Researcher: This site mixes tyrosines and greasy side chains with exposed charges, so a binder has to cover nonpolar surface without leaving polar groups stranded. It lies on helices of a glycosyl transferase family 28 C-terminal domain-containing protein from unclassified Bacteroidota, and the binder is a nanobody.

Target sequence: MDIYRNVAVISGLEPHRTILQERLLKLFARKAEKSLIVEGKPADTVRHRQIYGVDVVSHLDDTDLAFVLQNADNIYCRSGYSTLMDLYALGINRATLIPTPGQTEQEYLAEYFANKGFEVMKQWEV

Starting nanobody: QVQLVESGGGLVQPGRSLRLSCAASGYTVSEGILAWYRQAPGKQRELVASIIPPDFKDYADSVKGRFTISRDNGKNTVYLQMNSLKPEDTAVYYCNVDFPSYWGQGTQVTVSS

Structure prediction before any mutation:
Amino acid sequence: MDIYRNVAVISGLEPHRTILQERLLKLFARKAEKSLIVEGKPADTVRHRQIYGVDVVSHLDDTDLAFVLQNADNIYCRSGYSTLMDLYALGINRATLIPTPGQTEQEYLAEYFANKGFEVMKQWEV
Amino acid sequence: QVQLVESGGGLVQPGRSLRLSCAASGYTVSEGILAWYRQAPGKQRELVASIIPPDFKDYADSVKGRFTISRDNGKNTVYLQMNSLKPEDTAVYYCNVDFPSYWGQGTQVTVSS
């Protein structure tokens, strides 16, 4: 796996998965450093493509995901409990959390972890 | 200073029930993220159940329908009710509050004939 300075790991149901991906694509397309978006769309094979100079992959296995997250400067992800636990297990204590609009669990966890050093953006602010 | 004291573990036959308790001091259980984890020999510690304010509960797939996480705010205690226990539930069970911070010492649950 290559090293990416900006990494987004998207999860959750449509339409919000796609909305967030499109917003992060625009954000990452403006950055000079190499950027990766993980779509959260598991399939039999990994699909990889480049959109506006941003690498987009359908999904990663645990080893590749751990590698890209541990080498990233900036991480963007949803604020689900298991996602936050996975970051902790990798020794990652900083990320930008983007709760799914209307999912009160994710909204609560984003606020909770904002007090623990994580950054939070609402989806429409991305 | 936060202290967590787990109790209620033991040796039980398959199909039986146990209730684990985690008494907290120095931390208010009504206001935080509460969880039970378990670790079997030679395996990574895994999330079993979580409760997030106001009362969002989630469970590992392997225990859904059998385990229930709860709290008693008056006793400042977190519970894990474990029904229909299976040998694969054998592990040390850990209470966690205020993730990633505070962990109990663990209580052994052994499910065997």
């Amino acid at each position: 796996m290559d090293i990416y300075r900006n990494v987004a790991v998207i999860s959750g149901l449509e339409p919000h998965r796609t909305i967030l991906q499109e917003r992060l694509l625009k954000l990452f397309a403006r950055k000079a450093e190499k950027s990766l978006i993980v779509e959260g769309k598991p399939a039999d094979t990994v699909r990889h493509r480049q959109i506006y100079g941003v690498d987009v992959v359908s999904h990663l296995d645990d080893t590749d995901l751990a590698f890209v997250l541990q080498n990233a400067d900036n991480i963007y992800c949803r604020s689900g409990y298991s996602t936050l636990m996975d970051l902790y297990a990798l020794g990652i204590n900083r990320a930008t959390l983007i709760p799914t609009p209307g999912q009160t669990e994710q909204e609560y966890l984003a606020e909770y972890f904002a007090n623990k050093g994580f950054e939070v953006m609402k989806q429409w602010e991305v | 200073q936060v202290q967590l004291v787990e109790s209620g573990g033991g040796l039980v036959q398959p199909g039986r029930s146990l209730r684990l308790s985690c008494a907290a001091s120095g931390y208010t259980v009504s206001e935080g993220i509460l969880a039970w984890y378990r670790q079997a020999p030679g395996k990574q510690r895994e999330l079993v159940a979580s409760i997030i304010p106001p009362d969002f509960k989630d469970y590992a797939d392997s225990v859904k329908g059998r385990f229930t996480i709860s709290r008693d705010n008056g006793k400042n205690t977190v519970y894990l009710q474990m029904n229909s226990l299976k040998p694969e539930d054998t592990a040390v069970y850990y209470c966690n509050v205020d993730f990633p911070s505070y962990w109990g010492q663990g209580t052994q649950v052994t499910v065997s004939s």

Modeller: Every structure and outcome here is a computer prediction, with no laboratory measurement behind it. Numbering runs sequentially along each chain, without an antibody scheme. Each mutant changes the nanobody and is compared with the running best, initially the starting design.

Researcher: What about I52T? Ile52, in CDR2, rests against the target's Tyr81, Glu105, Tyr108 and Leu109.

Modeller: The modelled interaction gets weaker, and no reliable pose emerges. Threonine is smaller and more polar, so it probably covers this patch less well.

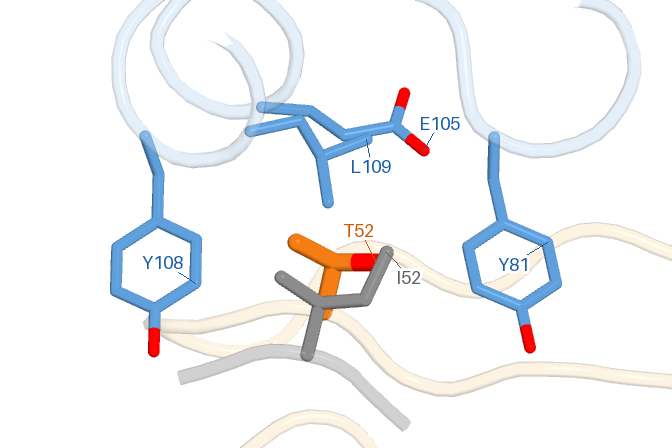
I52T beside target Tyr81, Glu105, Tyr108 and Leu109, with the old side chain gray, the new one orange and the target's residues blue. Only one of the repeated predictions is pictured each time, with dashes for its possible hydrogen bonds; the text follows the consensus of the predictions, so the two can differ.

Researcher: And E31G+F99W+P100G? Glu31 in CDR1 grazes target Tyr108. In CDR3, Phe99 meets target Met85, Tyr88 and Phe113, and Pro100 meets Tyr88.

Modeller: It is far less likely to bind, by the model, and its placement is uncertain. A bulkier ring or floppier loops could be responsible, but the edits cannot be separated.

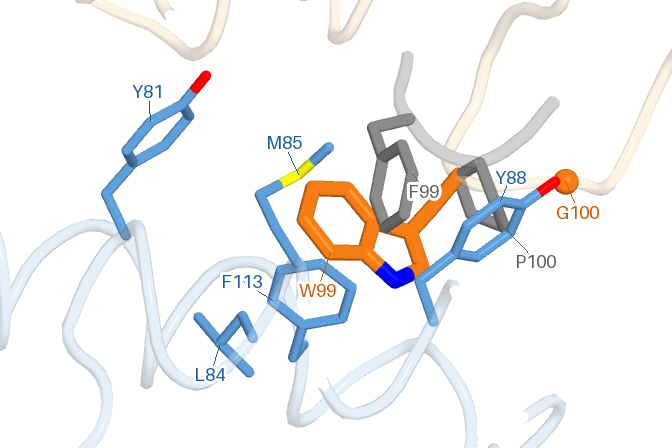
F99W and P100G with target Tyr81, Leu84, Met85, Tyr88 and Phe113.

Researcher: What does D98Q do? Asp98, in CDR3, hydrogen-bonds to target Tyr112 and forms a salt bridge with Lys116.

Modeller: It weakens the modelled interaction and leaves no dependable pose. Glutamine is longer and neutral, so losing the charge pair is a plausible cause.

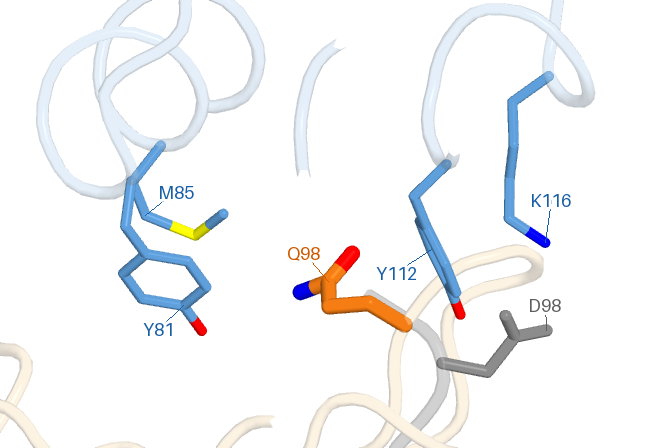
D98Q laid onto the earlier design's pose, with target Tyr81, Met85, Tyr112 and Lys116.

Researcher: How about G32I+I52T? Gly32, in CDR1, has no lasting contact, while Ile52 covers the patch around target Leu109.

Modeller: The modelled interaction gets much weaker, with no settled pose. The drop exceeds that of I52T alone, suggesting that Ile32 adds a cost in this combination.

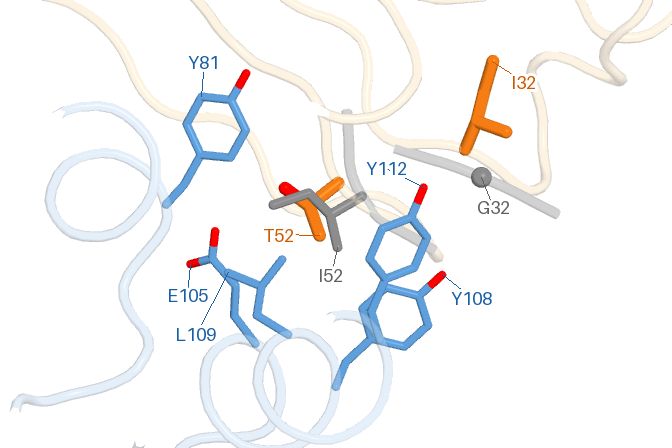
I52T and G32I with target Tyr81, Glu105, Tyr108, Leu109 and Tyr112.

Researcher: And F56T+D98Q? Phe56, in CDR2, lies against target Glu105, and Asp98 pairs with Tyr112 and Lys116.

Modeller: Binding becomes far less likely, by the model, which cannot place this mutant reliably. It fares worse than D98Q alone, so the ring at 56 probably contributes something threonine cannot.

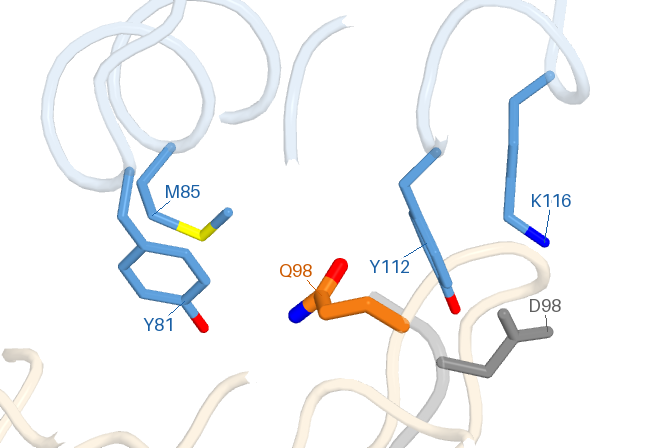
D98Q laid onto the earlier design's pose, near target Tyr81, Met85, Tyr112 and Lys116.

Researcher: What of G32I+D58H? Neither Gly32 nor Asp58, in CDR2, touches the target consistently.

Modeller: The modelled interaction gets stronger, making this the running best. His58 lies against target Tyr81 and hydrogen-bonds to Glu105, while Ile32 brushes Tyr112. Target Tyr81 also trades a hydrogen bond with nanobody Tyr37 for one with Ser50, and loses contact with Ile33. Replacing an acid near Glu105 with a hydrogen-bond donor makes chemical sense, though neither edit is tested alone.

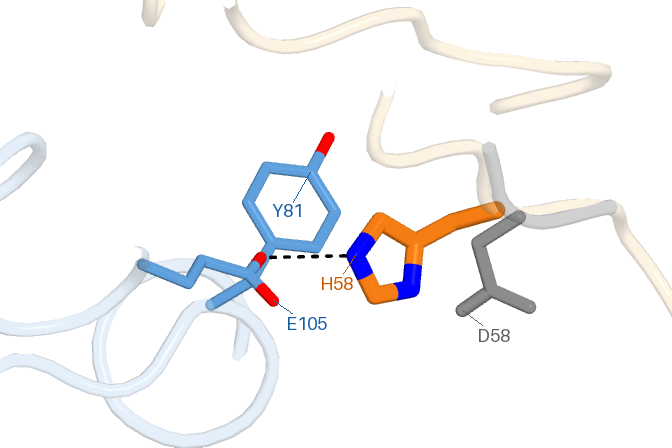
D58H with target Tyr81 and Glu105, the old binder laid onto the new pose.

Researcher: From there, F56N+H58N+P100I? Phe56 touches target Glu105, His58 meets both Glu105 and Tyr81, and Pro100 touches Tyr88.

Modeller: This mutant is much less likely to bind, by the model, and has no trustworthy pose. Losing both CDR2 rings may strip away packing, but the CDR3 edit could matter too.

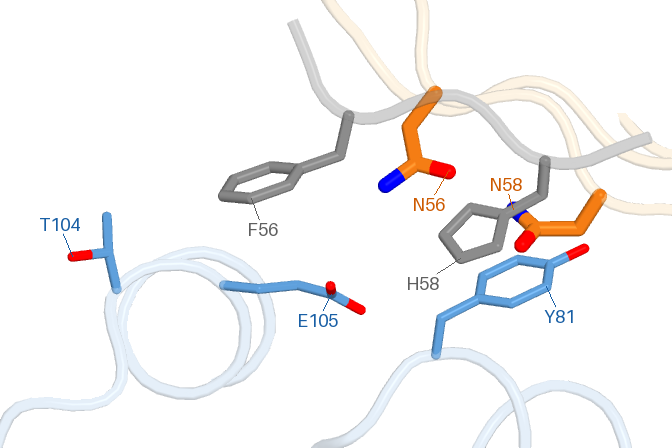
H58N and F56N with target Tyr81, Thr104 and Glu105.

Researcher: And I32W+F99M? Ile32 skims target Tyr112, and Phe99 now sits against Leu84, Met85, Tyr88 and Phe113.

Modeller: The modelled interaction is about unchanged, so the running best stays. Trp32 only skims target Tyr112 too. Met99 keeps the contact with target Met85, loses the others and makes a backbone hydrogen bond to Tyr112. A flexible nonpolar chain seems acceptable here, at least alongside Trp32.

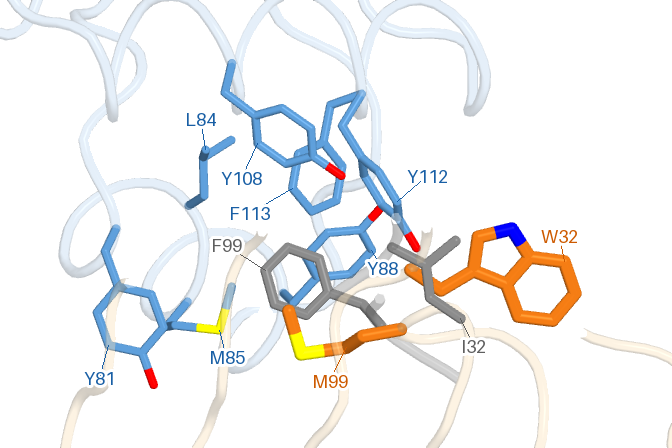
F99M and I32W with target Tyr81, Leu84, Met85, Tyr88, Tyr108, Tyr112 and Phe113.

Researcher: What about F56D+P100L? Phe56 adjoins target Glu105, and Pro100 adjoins Tyr88.

Modeller: The modelled interaction weakens sharply, and the pose is unresolved. Asp56 might repel target Glu105, although the effect of Leu100 cannot be separated out.

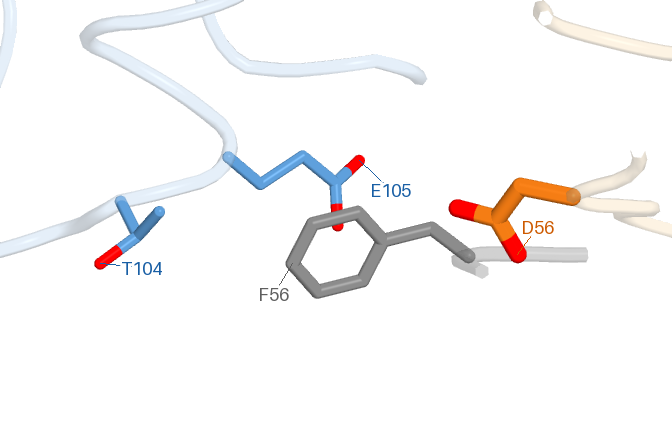
F56D with target Thr104 and Glu105.

Researcher: And F99K, where Phe99 nestles among target Leu84, Met85, Tyr88 and Phe113?

Modeller: It is less likely to bind, by the model. Lys99 keeps only the contact with target Tyr88. Its charged tip probably suits this greasy patch less than phenylalanine or methionine does.

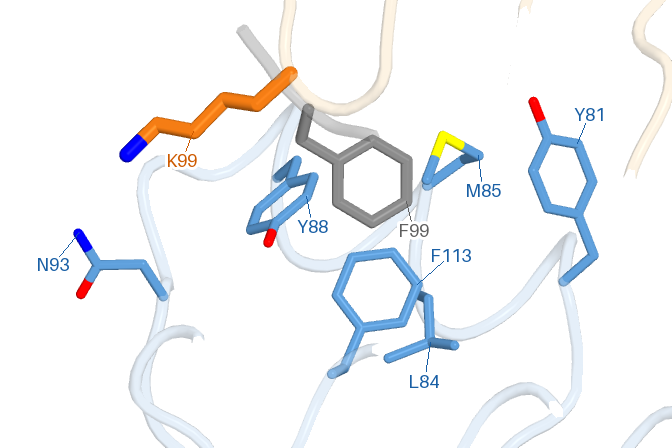
F99K with target Tyr81, Leu84, Met85, Tyr88, Asn93 and Phe113.

Researcher: How does P53Y fare? Pro53, in CDR2, leans on target Tyr108.

Modeller: The modelled interaction gets far weaker, and no clear pose forms. Proline restrains the backbone and offers a compact surface to an aromatic ring. Tyrosine may loosen the loop or crowd the contact.

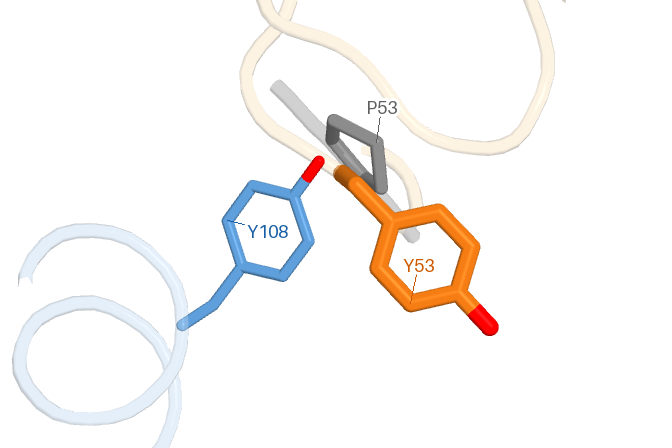
P53Y laid onto the earlier design's pose, beside target Tyr108.

Researcher: And D55G? Asp55, in CDR2, has no persistent target contact.

Modeller: The mutant is more likely to bind, by the model, and becomes the running best. Gly55 makes no steady contact either, but neighbouring Pro54 now meets target Tyr108. Glycine may permit a turn that brings the proline closer, and losing the charge could also help.

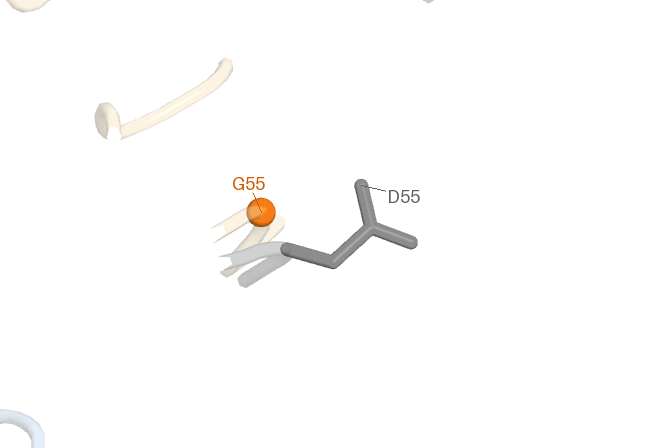
D55G, with no target residue close enough to be drawn.

Researcher: What does I52T do in this background? Ile52 still touches target Tyr81, Glu105, Tyr108 and Leu109.

Modeller: The modelled interaction gets weaker. Thr52 loses target Tyr81 and only grazes the rest, while Phe99 gains a backbone hydrogen bond to target Tyr88. That bond apparently does not make up for the thinner packing.

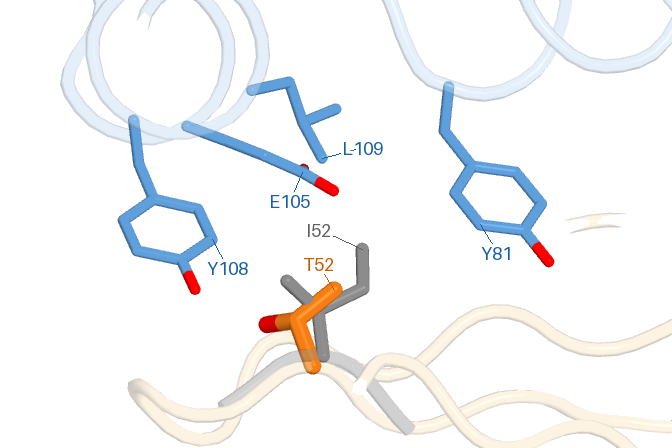
I52T with target Tyr81, Glu105, Tyr108 and Leu109.

Researcher: And S50W+D98E+F99Y? Ser50, in CDR2, hydrogen-bonds to target Tyr81. Asp98 engages target Tyr112 and Lys116, and Phe99 spans Tyr81, Leu84, Met85, Tyr88 and Phe113.

Modeller: It is far less likely to bind, by the model, with no credible pose. Every edit enlarges a contacting side chain, so crowding is plausible, but none can be singled out.

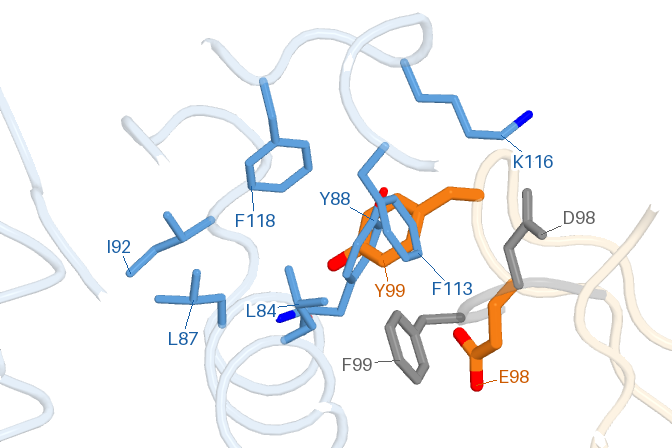
F99Y and D98E laid onto the earlier design's pose, with target Leu84, Leu87, Tyr88, Ile92, Phe113, Lys116 and Phe118.

Researcher: What about I52T+S101A? Ile52 has those same target neighbours, and Ser101, in CDR3, has no stable contact.

Modeller: The modelled interaction gets much weaker. Thr52 just brushes target Tyr108 and Leu109. Nanobody Leu47 loses target Met85, Asp98 loses its packing against Tyr112, and Phe99 loses Tyr81. Since I52T alone costs less, Ala101 may disturb CDR3 indirectly in this setting.

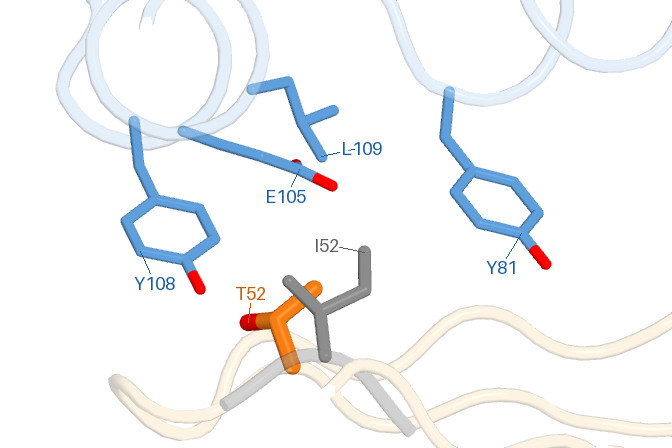
I52T near target Tyr81, Glu105, Tyr108 and Leu109.

Researcher: And I52T+P100S+S101A? Ile52 covers the same target patch, while neither Pro100 nor Ser101 has a steady contact in the running best.

Modeller: The modelled interaction gets stronger, and all these edits enter the running best. Thr52 only grazes target Glu105 and Leu109, Ser100 and Ala101 have no lasting contact, and Leu47 loses target Tyr81, so the contacts do not explain the gain. P100S is the sole difference from the previous mutant, so it makes the difference in this combination, perhaps by letting CDR3 relax.

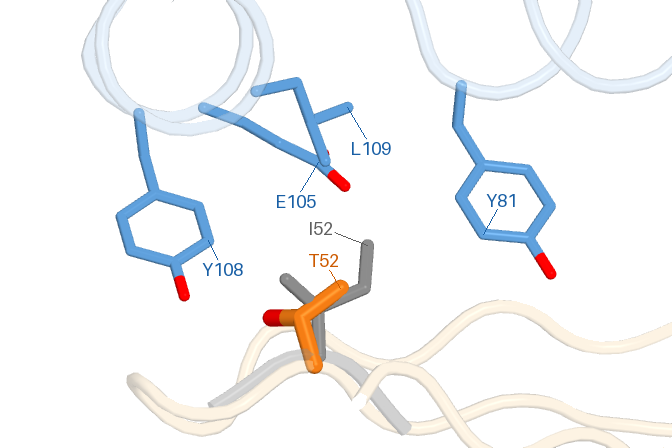
I52T alongside target Tyr81, Glu105, Tyr108 and Leu109.

Researcher: How about I32L+S50T+F56M? Ile32 brushes target Tyr112, Ser50 hydrogen-bonds to Tyr81, and Phe56 rests on Thr104 and Glu105.

Modeller: Binding is much less likely, by the model. Leu32 still brushes target Tyr112, and Thr50 touches Tyr81 without the hydrogen bond. Met56 meets target Glu105 and Tyr108, and Thr52 gains Tyr108, but His58 loses its bond to Glu105. The lost hydrogen bonds may outweigh the new packing, though no edit is isolated.

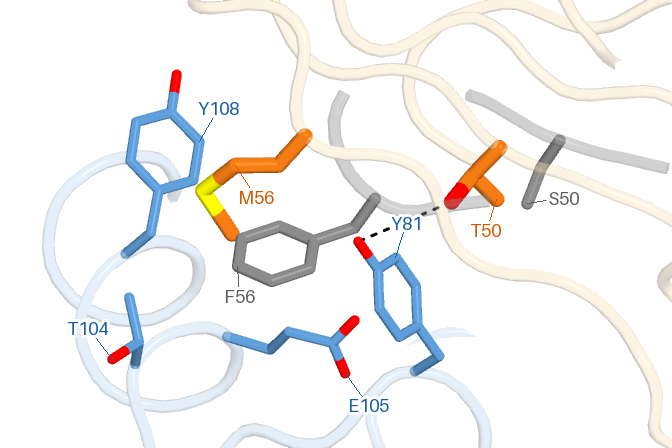
F56M and S50T with target Tyr81, Thr104, Glu105 and Tyr108.

Researcher: And D98R? Asp98 lies against target Tyr112, hydrogen-bonds to it and pairs with Lys116.

Modeller: The modelled interaction gets far weaker, leaving no reliable pose. A long positive side chain near target Lys116 probably turns attraction into repulsion, consistent with the milder loss from neutral glutamine earlier.

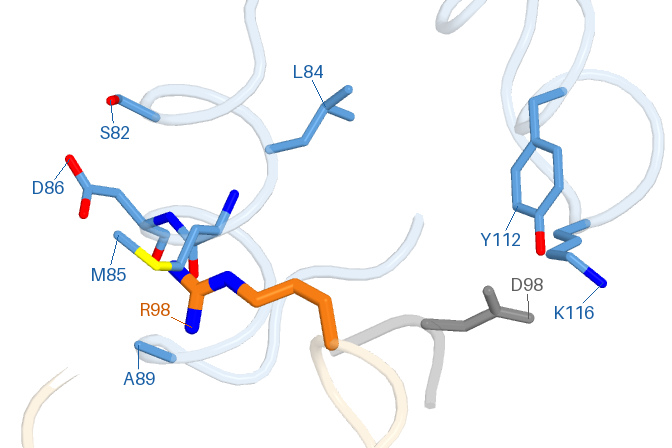
D98R laid onto the earlier design's pose, with target Ser82, Leu84, Met85, Asp86, Ala89, Tyr112 and Lys116.

Researcher: Which design is best overall?

Modeller: The one carrying G32I+I52T+D55G+D58H+P100S+S101A. It is far more likely to bind than the start, by the model, and its interface is predicted with confidence.

Final nanobody: QVQLVESGGGLVQPGRSLRLSCAASGYTVSEIILAWYRQAPGKQRELVASITPPGFKHYADSVKGRFTISRDNGKNTVYLQMNSLKPEDTAVYYCNVDFSAYWGQGTQVTVSS

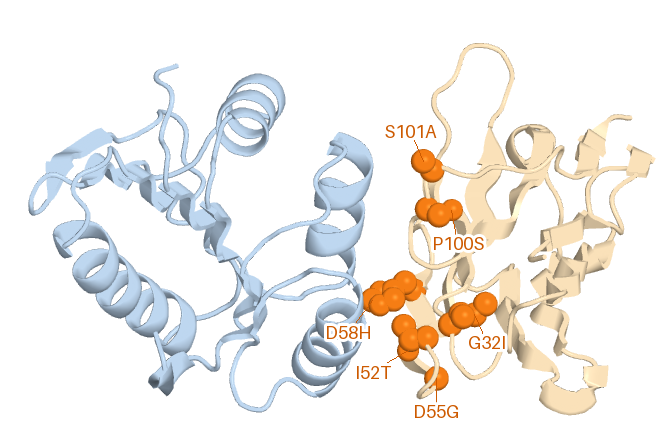
The whole final complex, with the target pale blue, the binder pale orange and side chains that differ from the start as orange spheres.

Researcher: So what does this target want from a binder?

Modeller: The predictions favor a short acid at nanobody position 98, facing target Tyr112 and Lys116, and a nonpolar side chain at 99 for the patch around Met85, Tyr88 and Phe113. Phenylalanine covers that patch broadly, and methionine is tolerated in one combination. Nanobody Ile33 adds a backbone hydrogen bond to target Tyr112 and nonpolar contact with Phe113, while framework Leu47 covers Met85.

In CDR2, they favor Pro53 and Pro54 against target Tyr108, with glycine at 55. Small Ser50 hydrogen-bonds to target Tyr81, the Phe56 ring covers Thr104 and Glu105, and His58 links Tyr81 with Glu105, though the evidence for these comes from combined edits.

They argue against glutamine or arginine at 98, lysine at 99 and tyrosine at 53. Threonine at 52 is unfavorable alone and appears in an improvement only with Ser100 and Ala101, so loop edits are best judged together, even where they make no target contact.